Side-chain replacements in a nanobody against aq_1583

The target is the PilZ domain of aq_1583, an uncharacterized protein from Aquifex aeolicus. The site combines a helical face bearing charged and polar groups with neighboring strands that offer hydrophobic side chains.

Target sequence: RRRTVRVEPDPANPVVVELKVDSYSIKTKAKDISETGVGVILEKDKPESAEVIDIIQKNPNSWFDLYVHLPKHGTAHAKGRVRNLSIEEEGIYIRIGFEAEYSKEDREKVRRYVFE

Starting nanobody: AVQLQASGGGFVQPGGSLRLSCAASGFTVSDYAVGWFRQAPGKEREFVSAISWSGGSTYYADSVKGRFTISRDNSKNTVYLQMNSLRAEDTATYYCARVALNNNTDPRSPSGYIVWGQGTQVTVSS

Computed backbone of the complex, before any changes:
Amino acid sequence: RRRTVRVEPDPANPVVVELKVDSYSIKTKAKDISETGVGVILEKDKPESAEVIDIIQKNPNSWFDLYVHLPKHGTAHAKGRVRNLSIEEEGIYIRIGFEAEYSKEDREKVRRYVFE
Amino acid sequence: AVQLQASGGGFVQPGGSLRLSCAASGFTVSDYAVGWFRQAPGKEREFVSAISWSGGSTYYADSVKGRFTISRDNSKNTVYLQMNSLRAEDTATYYCARVALNNNTDPRSPSGYIVWGQGTQVTVSS
């Protein structure tokens, strides 16, 4: 499929993602975002990162709440499921896929941001 | 809380032996690879040894092969580094660490490790 476009946010205008994993609430910057998902980096040296990664790895099919704060386009809420985990120079990369049928209003915010 | 506690360092003469311990809490030590790294003043942290999550694979830096042995005791949730035939060049702060992901690609690279214990000092001098 050629319709999924990933963009990397401008560091001067970051996309901030709130990821809710059990009792943890992680705010981080998106490394990339598309209509269907978001990639984020967990910092290796934050105390909660190991605990959050353990929960994710033990619950690979779980859906987590995401609040995606899009510059000039508002905040979108969606459920997400982890698609991939990898080690990167900046930290632990988590690729999260949005549920297919999250709200039309929230989907439109993400779409407008991605295609501008 | 996910933690590692390194201990067992000390002062020893060349040719001597020490056994370092890396005790895990908040996670099961056999679920992840565990590695030992060391750092001397003014130098970069370097790989020493690692043991896979299954315990079936062990890894050693060339400089310690035949002298150091890594092992694990699951009943004590602890990884050990037996250091024999110690040399002055082994002087360093020794750190143990756990990988972030079960299926990591390179046990020798510190970039895959996220839980770091406090270091324990090993000093080898006459």

All structures and binding outcomes here come from computation, not measurement. Residues are numbered sequentially along each chain, not by an antibody scheme. Each step is compared with the parent sequence, the best design so far.

1. What does Y32S+N104V do? In CDR1, Y32 lies against target D54 and hydrogen-bonds to it, while N104 in CDR3 grazes target I87. Predicted binding is greatly reduced, with no reliable pose. Losing the aromatic ring may be responsible, but the two replacements cannot be separated.

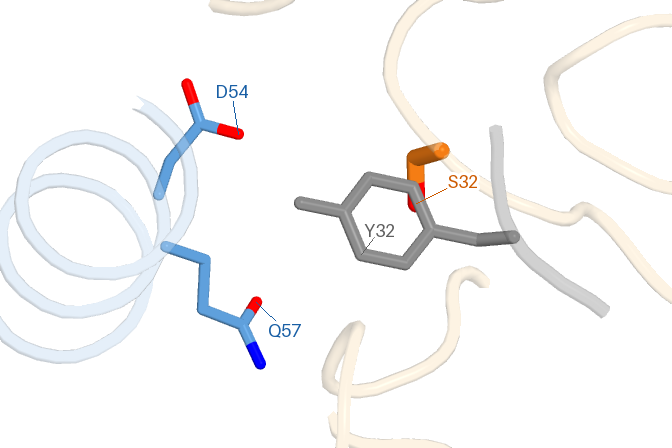
Y32S with target D54 and Q57; close-ups show the old side chain gray, the new orange and target residues blue. Here and below, any dashes link polar atoms that lie close in one sampled model; the text follows the consensus of the predictions, so the two can differ.

2. How about Y32F+N102L, which removes the hydroxyl that bonds to target D54 and replaces a CDR3 asparagine brushing target Q57? Predicted affinity increases, and this becomes the parent sequence. F32 rests on target K58, while L102 contacts Q57 and K58 and makes a backbone hydrogen bond with Q57. Both probably suit the nonpolar stems of these long side chains.

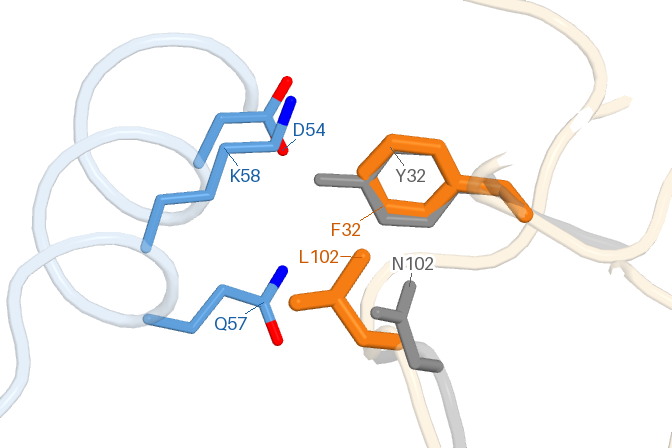
Y32F+N102L with target D54, Q57 and K58.

3. What follows from L101W+S111D in CDR3? L101 covers target L85, S86 and I87, and S111 has a backbone hydrogen bond with target K44. The pair is computed to be very unfavorable, leaving the binder's placement uncertain. Tryptophan may be too bulky for that strand surface, though aspartate could contribute.

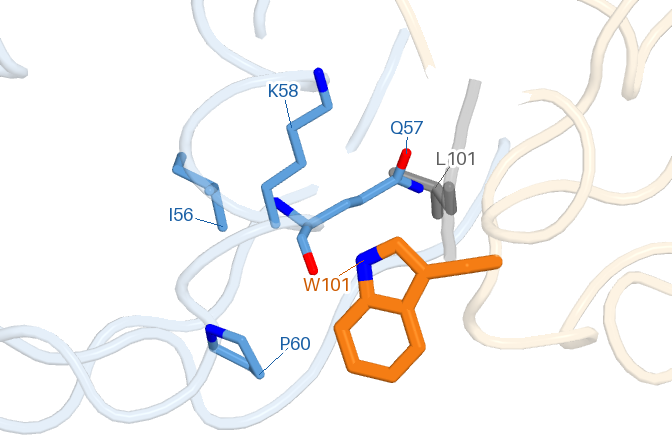
L101W with target I56, Q57, K58 and P60.

4. How does A100N+G112V fare in the same loop? A100 makes a backbone hydrogen bond with target Q57 and touches I92; G112 skims target K44 and I87. Predicted affinity decreases sharply, and no dependable pose emerges. A larger polar group may fit poorly beside I92.

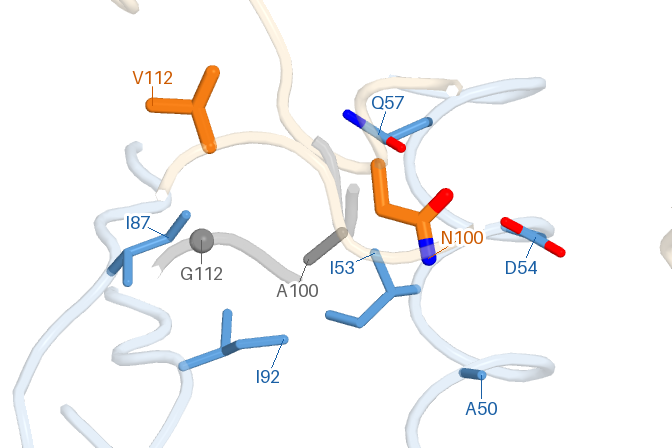
A100N+G112V with target I53, Q57, I87 and I92.

5. Does P110W+S111E matter? P110 in CDR3 has no consistent target contact, and S111 has its backbone bond with target K44. Predicted binding is essentially unchanged, so the parent sequence stays. W110 finds no steady partner, and E111 keeps the bond, which apparently does not require serine.

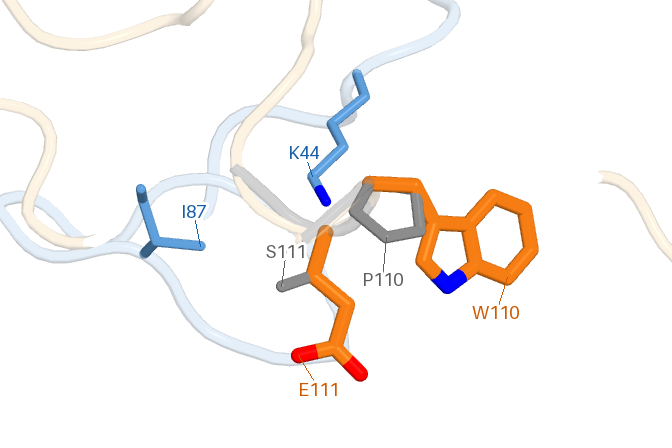
P110W+S111E with target K44 and I87.

6. What happens with R98Y+L102A? In CDR3, R98 forms a salt bridge with target D54, and L102 lies along target Q57 and K58. Predicted binding is much reduced, with no trustworthy pose. Tyrosine lacks the positive charge and alanine covers less surface, so either could be responsible.

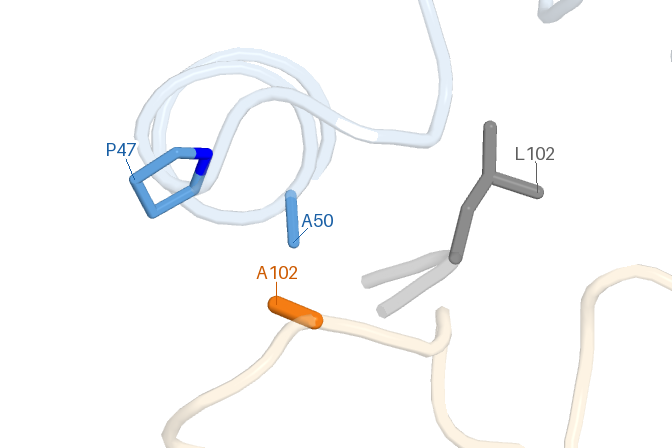
L102A with target P47 and A50.

7. And F32N+R98Y, replacing the ring on target K58 and the arginine paired with target D54? This is computed to be strongly unfavorable, and the new contacts cannot be assigned. R98Y is shared with the previous step, which points to the salt bridge without isolating it.

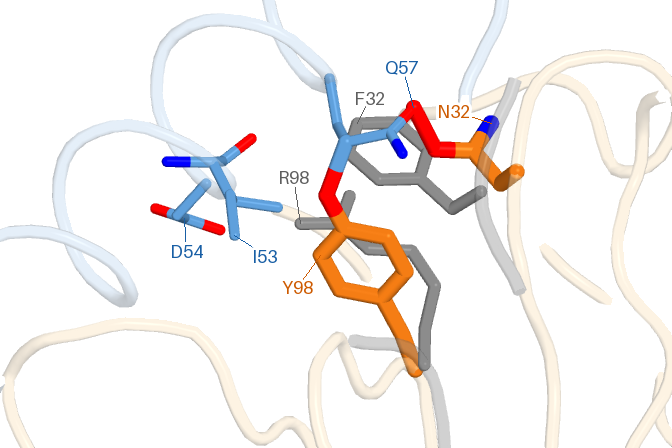
F32N+R98Y with target I53, D54 and Q57.

8. What of R98K+V115W, where R98 pairs with target D54 and V115, ending CDR3, just reaches target A50? Predicted affinity holds about level, and neither replacement is kept. K98 preserves the salt bridge, suggesting that charge is what matters. W115 meets target K44 and A50, but contacts shift elsewhere, with framework V2 losing target E51.

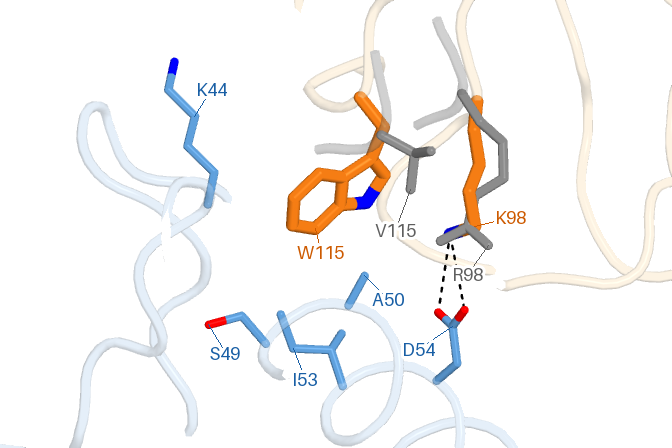
R98K+V115W with target K44, A50 and D54.

9. Where does A100S+G112W lead? A100 sits by target Q57 and I92, and G112 lightly touches target K44 and I87. Predicted affinity decreases steeply, with no reliable placement. Either a hydroxyl near I92 or a large ring replacing glycine might disturb the loop.

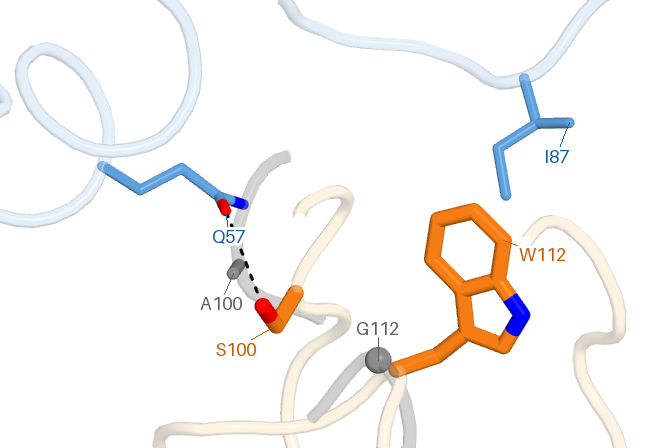
A100S+G112W with target Q57 and I87.

10. What does F32Y+A100G bring, adding a hydroxyl to the ring on target K58 and removing the methyl on target I92? Predicted binding is greatly reduced. No convincing pose is available to explain why such small changes cost so much in this parent sequence.

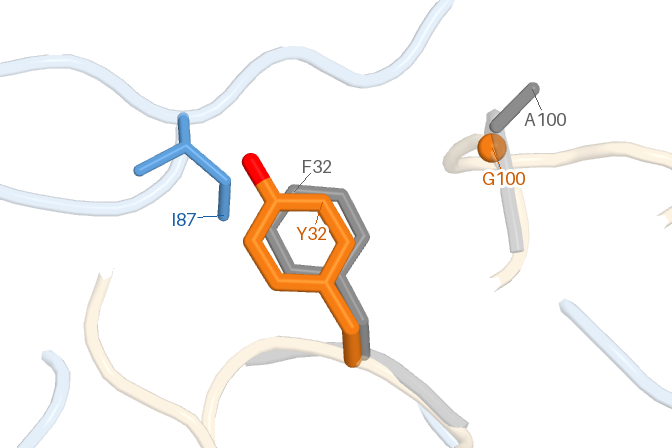
F32Y+A100G with target I87.

11. How does the interface respond to L102P+G112V? L102 engages target Q57 and K58, while G112 grazes target K44 and I87. Predicted binding is about unchanged, and the parent sequence remains. P102 only brushes Q57, and binder D31 loses its salt bridge with K58, but V112 settles against I87, perhaps compensating.

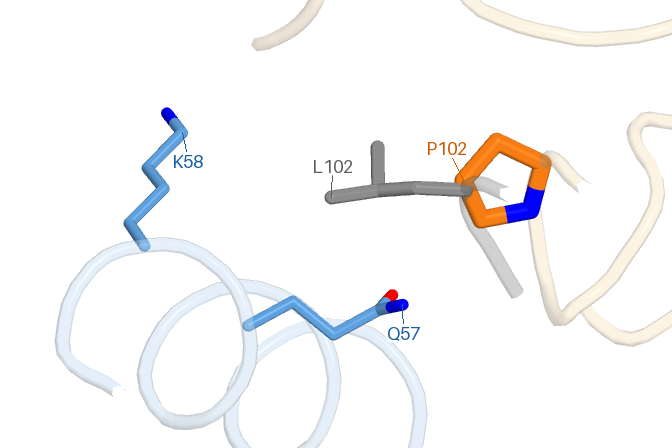
L102P with target Q57 and K58.

12. What about L102H+I114W, given L102 on target Q57 and K58, and I114 of CDR3 on target K44, S49 and A50? Predicted affinity decreases. H102 keeps the backbone bond but loses the packing, W114 shifts to target E43, K44, G91 and I92, and binder D31 loses its salt bridge. The new contacts apparently do not repay the losses.

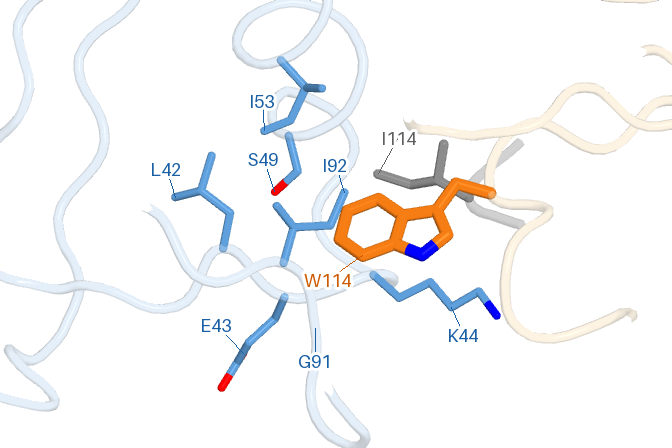
I114W with target E43, K44, G91 and I92.

13. What comes of W53G+N104E, in CDR2 and CDR3, when neither old residue steadily touches the target? Predicted binding is greatly improved, and both replacements carry forward. G53 has no steady contact and E104 merely grazes target I87, so the contacts do not explain the gain. An effect on loop shape is possible.

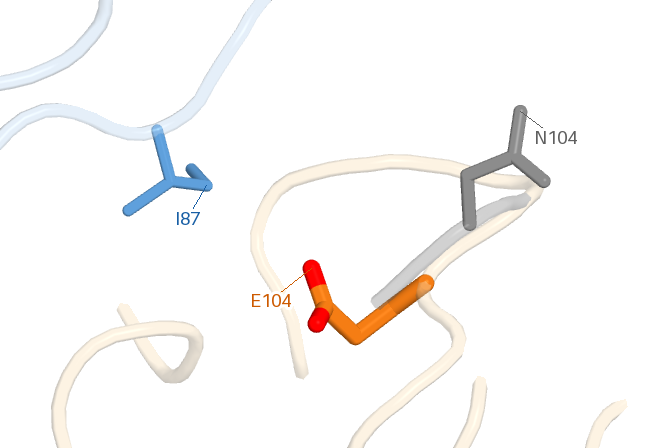
N104E with target I87.

14. How does F32Y+A100G behave in this parent sequence, with F32 on target K58 and A100 by target Q57 and I92? It is computed to be roughly neutral and is not kept. Y32 hydrogen-bonds to target D54, and G100 retains the backbone bond with Q57. The contrast with step 10 suggests that W53G+N104E makes the binder more tolerant.

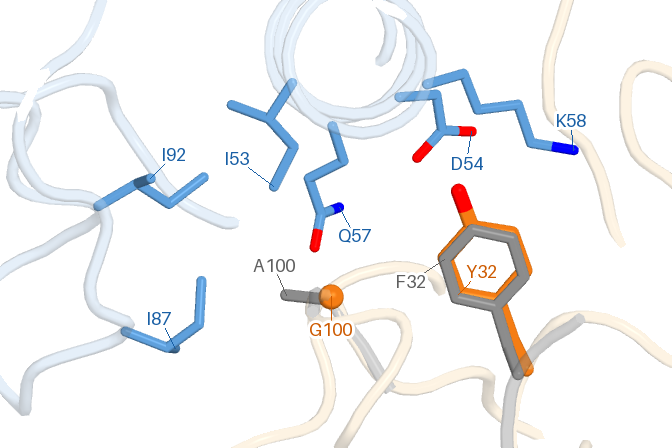
F32Y+A100G with target D54, Q57, K58 and I92.

15. What results from D31W+A100S? D31 in CDR1 forms a salt bridge with target K58, and A100 still adjoins target Q57 and I92. Predicted binding is severely reduced, leaving no dependable pose. The lost charge may matter, as may a polar side chain at 100, echoing steps 4 and 9.

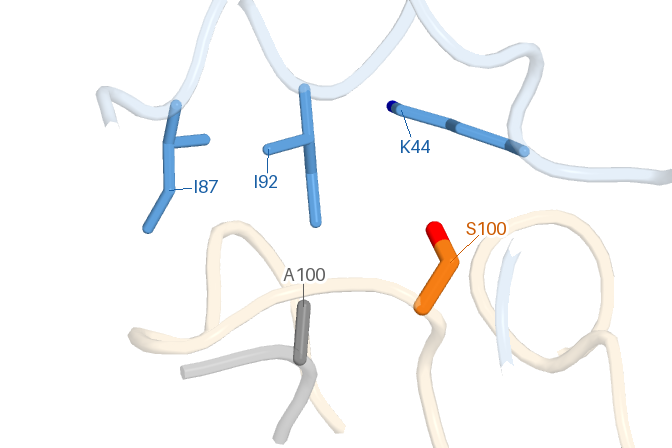
A100S with target K44, I87 and I92.

16. And A100G+G112V, taking the methyl off target I92 and enlarging a residue that skims target I87? The pair is computed to be favorable and enters the parent sequence. G100 keeps its bond with target Q57, and V112 touches I87 only lightly. Binder I114 trades target K44 and S49 for I53 and I87, plausibly a better hydrophobic match.

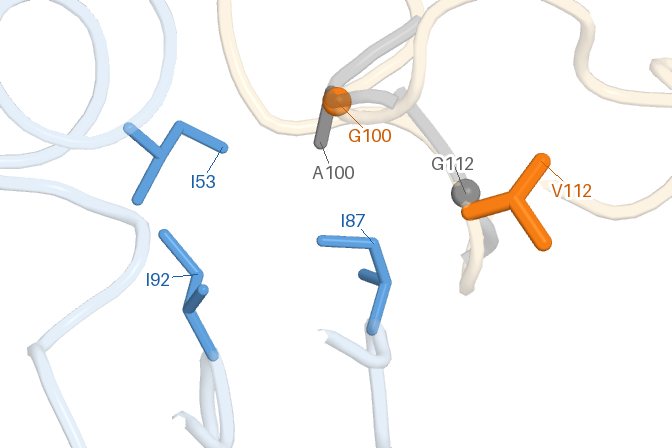
A100G+G112V with target I53, I87 and I92.

17. What does F32Y+G100A do, with F32 now against target D54 and G100 bonded to target Q57? Predicted binding is about unchanged, so the parent sequence stands. Y32 hydrogen-bonds to D54 and Q57 and rests on target K58. A100 regains target I92, while binder I114 leaves target I53, I87 and I92 for K44 and S49. These exchanges may cancel.

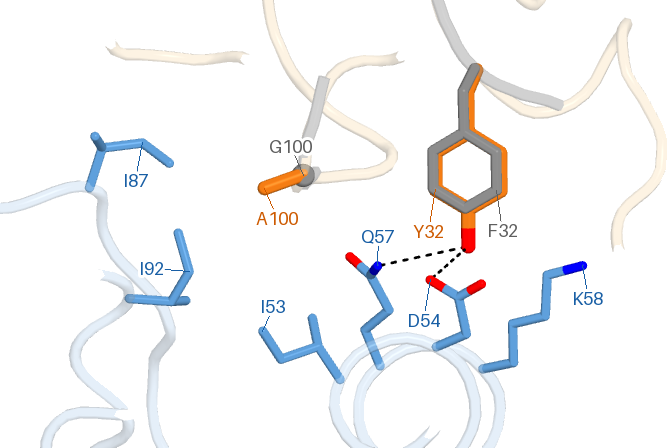
F32Y+G100A with target D54, Q57, K58 and I92.

The best design comes from step 16 and carries Y32F+W53G+A100G+N102L+N104E+G112V. Its predicted binding is greatly improved over the start, and its interface is modelled with confidence.

Final sequence: AVQLQASGGGFVQPGGSLRLSCAASGFTVSDFAVGWFRQAPGKEREFVSAISGSGGSTYYADSVKGRFTISRDNSKNTVYLQMNSLRAEDTATYYCARVGLLNETDPRSPSVYIVWGQGTQVTVSS

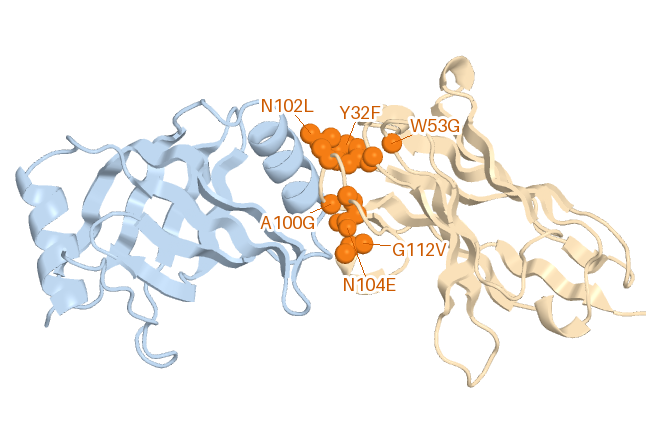
The final complex, with the target pale blue, the binder pale orange and side chains that differ from the start as orange spheres.

What, then, does this target want? Along its helix, the predictions favor complementary charges: arginine or lysine at binder position 98 for target D54, and aspartate at 31 for target K58. They also favor an aromatic ring at 32 and leucine at 102, over target Q57 and K58. The hydrophobic surface suits aliphatic side chains, with binder L101 on target L85 and I87, and binder I114 among target A50, I53, I87 and I92. Backbone hydrogen bonds link binder positions 100 and 102 with Q57, 111 with K44, and 2 with E51.

The predictions also favor glycine or alanine at 100 alongside valine at 112, and G53 together with E104. They disfavor designs with a polar side chain at 100, a small polar one at 32, no charge at 31 or 98, or tryptophan at 101 or 114. Because every replacement comes with a partner, each single-position preference remains an inference, and the same pair can behave differently in another parent sequence.